Mutating a nanobody against a Fictibacillus kinase

The target was a kinase from Fictibacillus, or possibly one domain of it: MTEHKKLVLASYKTGQYIGEAEDERNQMVLFKVLAVVSHPWQGDLHNPKQADVPFFQERRALSYGERTWVPIHTIKEYGEKPPEYKESLRTALSNYINKLKEDNSDWAKRSLECLYQLEKDYKFD

The starting nanobody, numbered sequentially like the target: QVQLQESGGGLVQPGGSLRLSCAASGFTGSIEAMGWFRQAPGKEREFVAASQLRTGKTNYADSVKGRFTISTDNAKNTVYLQMNSLNSGDTAVYYCAANIVRRVGEGGARYTTYWGQGTQVTVSS

Every structure and outcome here came from a computer prediction, and none was checked by experiment.

We began with R54→T + R110→K + Y111→F. The binder's R54 had no lasting contact, while its R110, in CDR3, lay against target Q117 and formed salt bridges with E58 and D121. Its Y111 packed against target F56, R110 and C114 and hydrogen-bonded to E113. All told, this mutant was predicted to bind far more weakly than the starting design, our first reference. Lysine kept the salt bridges but lost Q117, and phenylalanine, lacking a hydroxyl, lost the bond to E113. Either loss could have mattered.

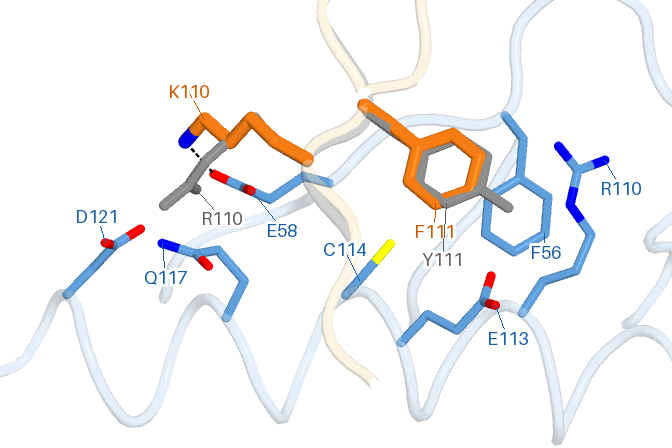
Y111→F and R110→K near target F56, E58, E113 and D121, with old side chains gray, new ones orange and target residues blue. Each close-up shows one of several predicted models, with close polar atoms joined by dashes; the text goes by what most predictions agree on, which may be fewer bonds.

Next came K57→S in CDR2, where the lysine formed a salt bridge with target D52. Should it be adopted, the model said, the target would be held more weakly. Serine hardly reached D52, and neighbouring contacts shifted, so the long, positive side chain was probably useful.

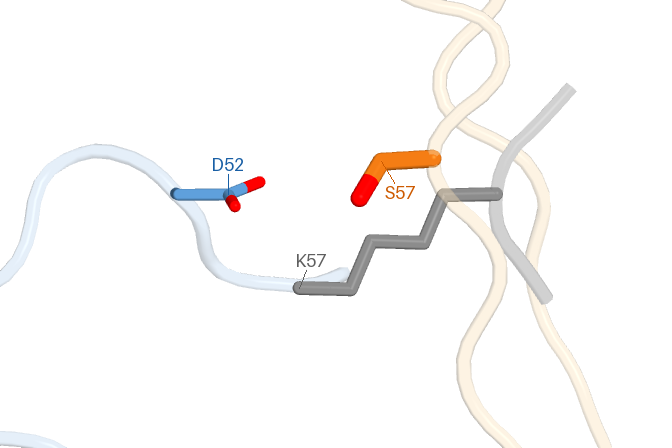
K57→S beside target D52.

Then came Q52→R + G107→E + G108→S. Q52, in CDR2, hydrogen-bonded to target D52 and rested on P54, while the two CDR3 glycines only grazed the target's helix. The predicted outcome for engagement of the target was an improvement, and this became the reference. R52 made a salt bridge and a backbone hydrogen bond with D52 and packed along V53 and P54. E107 met target Y116, and S108 met Y116 and Q117 and hydrogen-bonded to K120, which the binder's G105 and E106 released. Better charge pairing and fuller packing were both plausible causes.

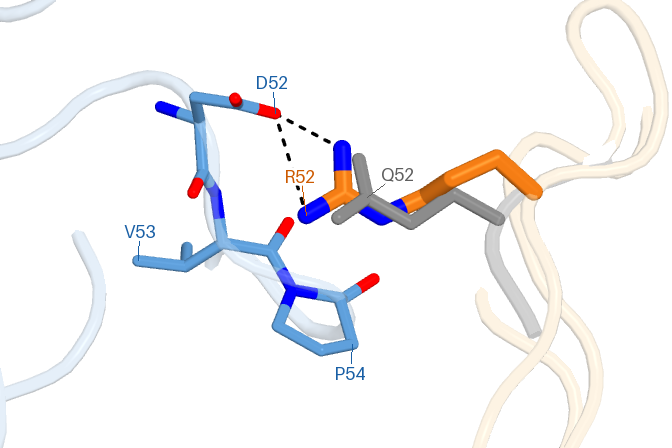
Q52→R beside target D52, V53 and P54.

S108→R replaced that serine, nestled against target Y116, Q117 and K120. The mutant was thought to be far less able to bind, and the model could not place it reliably. Arginine was probably too large here, and target K120 may have repelled it.

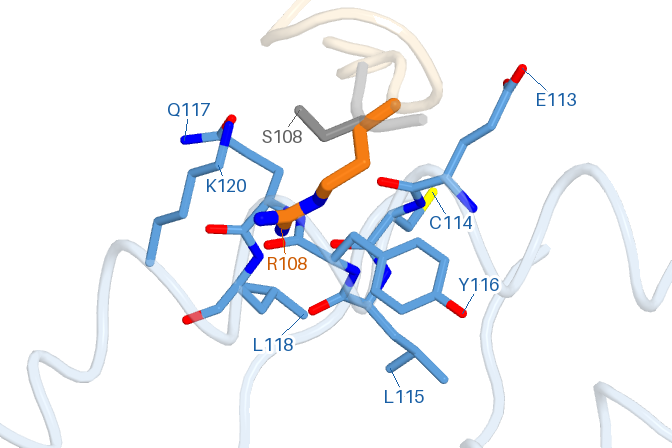
S108→R overlaid on the reference pose, near target Y116, Q117 and K120.

S108→E + Y111→N + T113→S changed the same serine, the tyrosine spanning target F56 and C114, and a threonine on target F55. The expected effect on affinity was severely detrimental. No trustworthy pose emerged, and although losing the aromatic ring was a suspect, the mutations could not be separated.

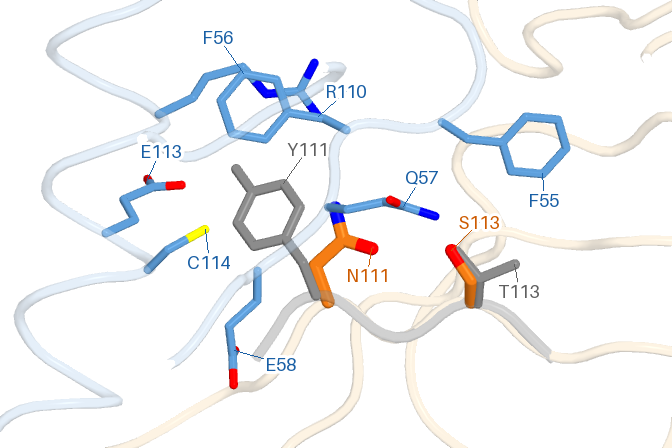
Y111→N and T113→S overlaid on the reference pose, near target F55, F56 and C114.

In M34→V + R52→P + G105→R, the methionine had brushed target F55, the arginine had gripped D52, and the glycine had been free. This mutant might well bind far less tightly than the reference. V34 still only brushed F55, but proline made no lasting contact, and the binder's K57 lost its salt bridge too. R105 brought positive charge up to target K120. Both the loss of D52 and that repulsion likely hurt.

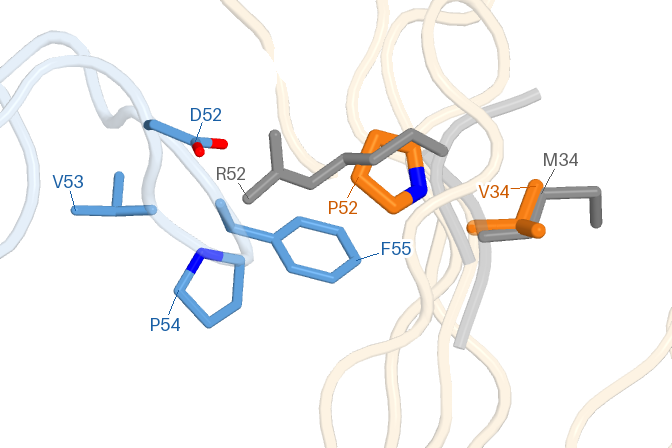
R52→P and M34→V near target D52, V53, P54 and F55.

R52→N + K57→S + A109→V changed both partners of target D52, along with an alanine that packed on target E113 and bonded to it backbone to backbone. All told, predicted binding was far weaker, with no dependable pose. Removing both positive charges by D52 was a likely contributor, though valine may also have crowded the helix.

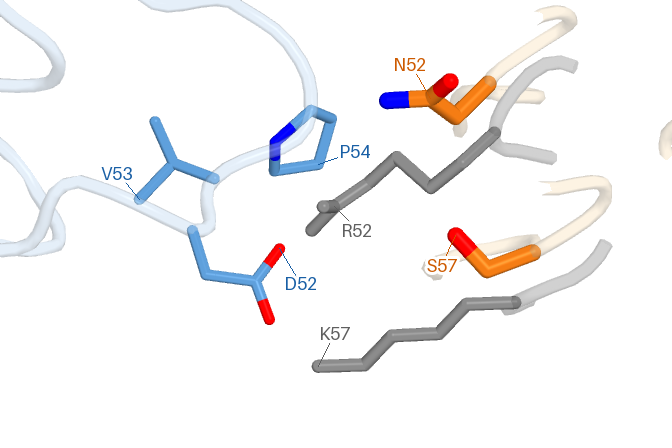
R52→N and K57→S near target D52, V53 and P54.

N99→L concerned a CDR3 asparagine resting on target F55. With it adopted, the target was expected to be held more tightly, and it joined the reference. Leucine packed against both F55 and F56. A hydrophobic side chain presumably suited those two rings better than a polar amide.

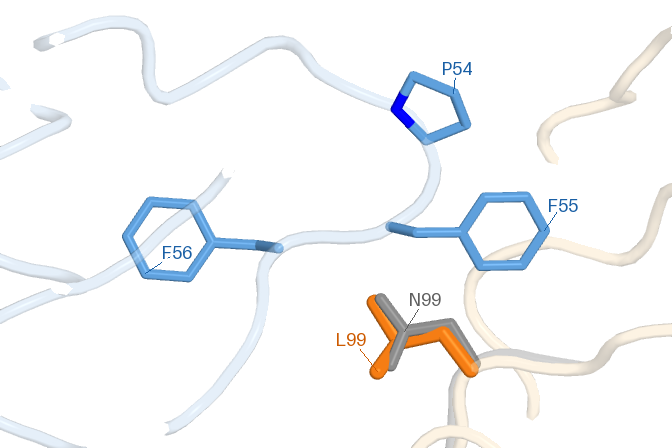
N99→L beside target P54, F55 and F56.

E107→R reversed the charge of a residue lying on target Y116. The computed outcome for engagement was essentially no change, so glutamate stayed. Arginine also lay on Y116, despite approaching target K101, suggesting that charge mattered little here.

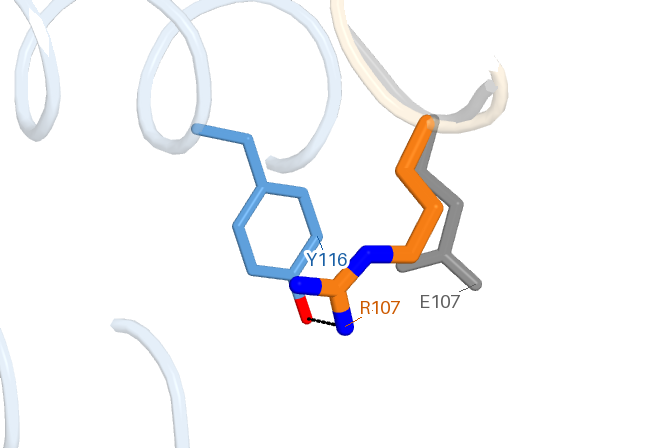
E107→R beside target Y116.

R52→A + E107→Y + Y111→G altered the binder's contacts with target D52, Y116 and F56, respectively. The mutant was thought to be much less able to bind, and no convincing complex formed. Stripping two large, well-connected side chains probably outweighed anything at position 107.

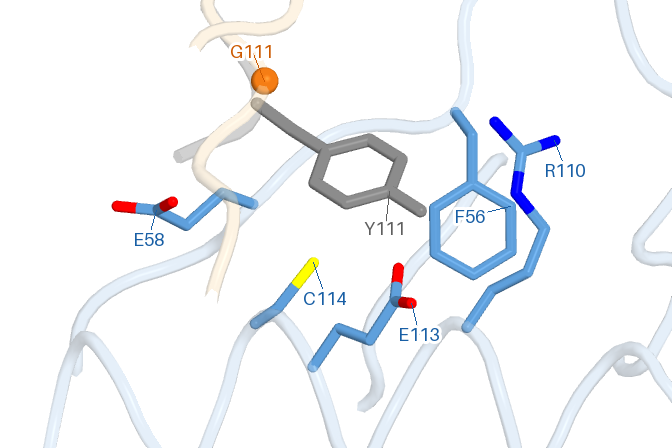
Y111→G overlaid on the reference pose, near target F56, R110, E113 and C114.

G35→S + R52→Q + S108→Y changed a glycine skimming target F55, the arginine on D52 and the serine against the helix. The predicted effect on affinity was strongly detrimental, and the pose was uncertain. The starting design had docked with Q52, so crowding at 108 or 35 seemed likely to have contributed.

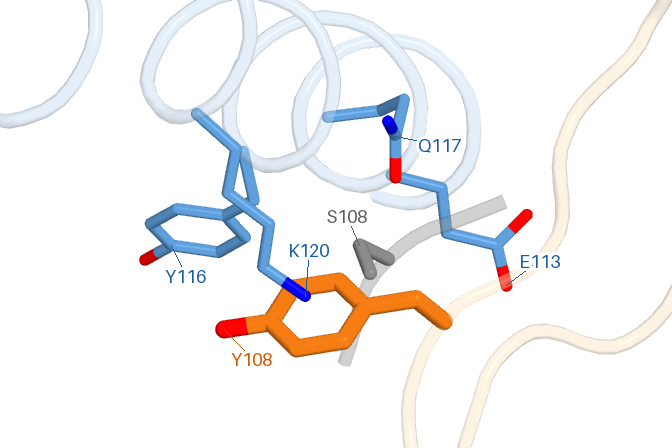
S108→Y overlaid on the reference pose, near target Y116, Q117 and K120.

A33→F + A109→T + T113→I enlarged the alanines on target P54 and E113, and a threonine by now only grazing F55 and Q57. In the model, this mutant bound far less tightly than the reference. It docked differently, with F33 on target F55 and F56, I113 on F55, and the T109 backbone bonded to E66. The original fit may have had no room for the added bulk.

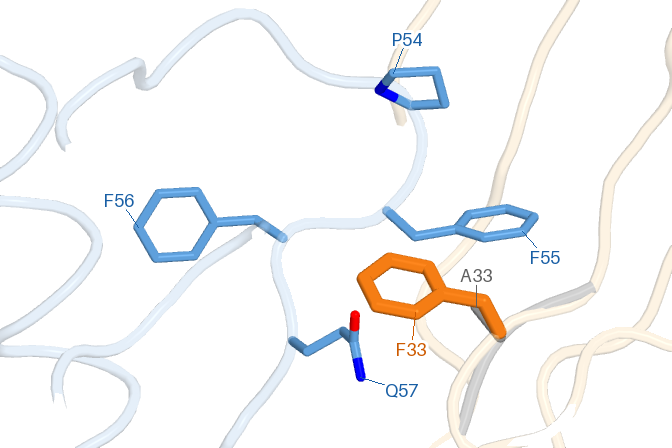
A33→F near target P54, F55 and F56, with the reference laid onto the mutant's pose.

S108→A removed the hydroxyl that bonded to target K120. All told, the mutant was predicted to bind no differently, and serine stayed. Alanine still packed on Y116 and Q117, so small size seemed to matter more than the hydrogen bond.

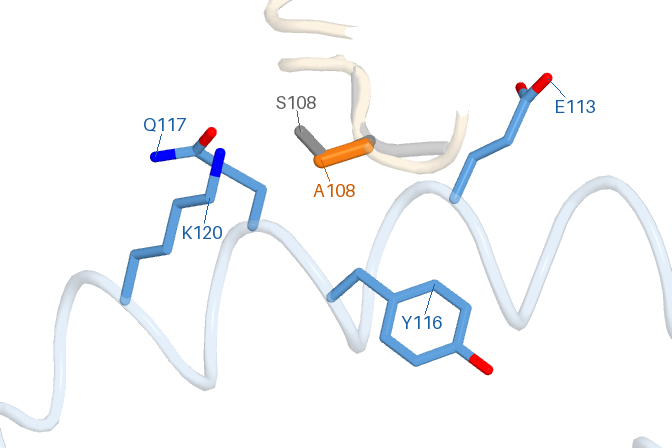
S108→A near target Y116, Q117 and K120.

R52→K + A97→G + Y111→H changed the arginine on target D52, an alanine on F55 and the tyrosine reaching from F56 to E113. Were these adopted, the modelled hold on the target would be weaker. Lysine kept the salt bridge but came near the positive target R110, glycine nearly lost F55, and histidine lost the bond to E113. Several small losses may have added up.

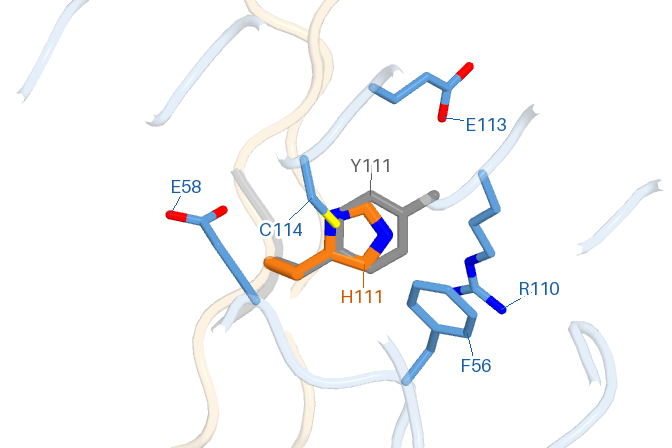
Y111→H near target F56, E58, R110, E113 and C114.

E32→Q neutralized a CDR1 glutamate that formed a salt bridge with target R110. The predicted outcome for engagement was a large loss. The binder took another pose, with glutamine against target E58. Since the two side chains are similar in shape, the charge probably helped set the binder's orientation.

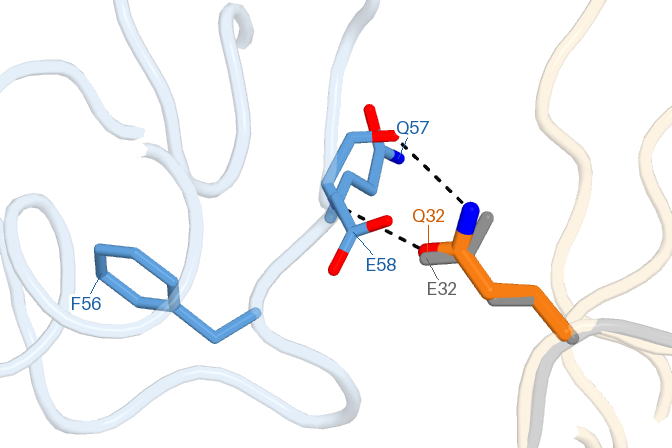
E32→Q near target F56, Q57 and E58, with the reference laid onto the mutant's pose.

Y111→R replaced the tyrosine that packed on target F56, R110 and C114 and hydrogen-bonded to E113. This mutant was thought to be less able to bind. Arginine kept that packing and bonded to the target's backbone, but lost the E113 bond and put like charge beside target R110. A neutral ring apparently fitted better.

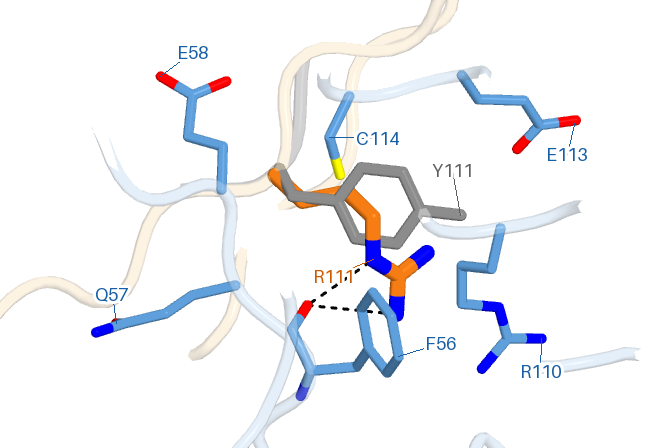
Y111→R near target F56, R110, E113 and C114.

E107→N shortened and neutralized the residue on target Y116. No real effect on affinity was expected, and the reference stood. Asparagine kept the contact, again suggesting a tolerant position.

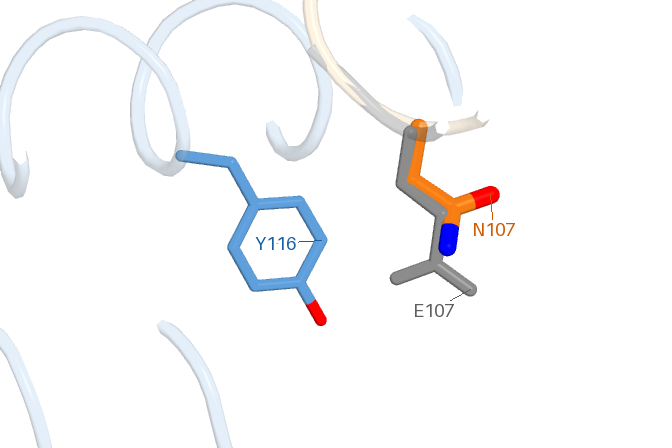
E107→N beside target Y116.

The best design carried Q52→R + N99→L + G107→E + G108→S. It had a confidently modelled interface and was predicted to bind far better than the start: QVQLQESGGGLVQPGGSLRLSCAASGFTGSIEAMGWFRQAPGKEREFVAASRLRTGKTNYADSVKGRFTISTDNAKNTVYLQMNSLNSGDTAVYYCAALIVRRVGEESARYTTYWGQGTQVTVSS

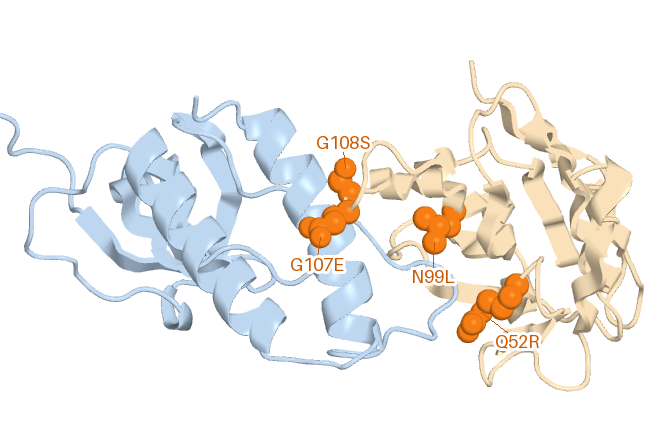
The final complex, with the target pale blue, the binder pale orange and side chains differing from the start as orange spheres.

So what did this target want? The predictions favored hydrophobic cover for its P54, F55 and F56, supplied by the binder's L99 alongside A33, F37, A50 and A97. Around that patch they favored matched charges: binder R52 and K57 for target D52, and binder E32 for target R110. The binder's R103 also paired with target E113, and its R110 with E58 and D121, though neither was tested alone.

Against the helix, the predictions favored tyrosine at binder position 111 and a small residue at 108, while 107 accepted glutamate, arginine or asparagine. They argued against removing the charges at 32 and 57 or bringing positive charge near target R110 and K120, and, less certainly, against enlarging the closely packed alanines at 33 and 109.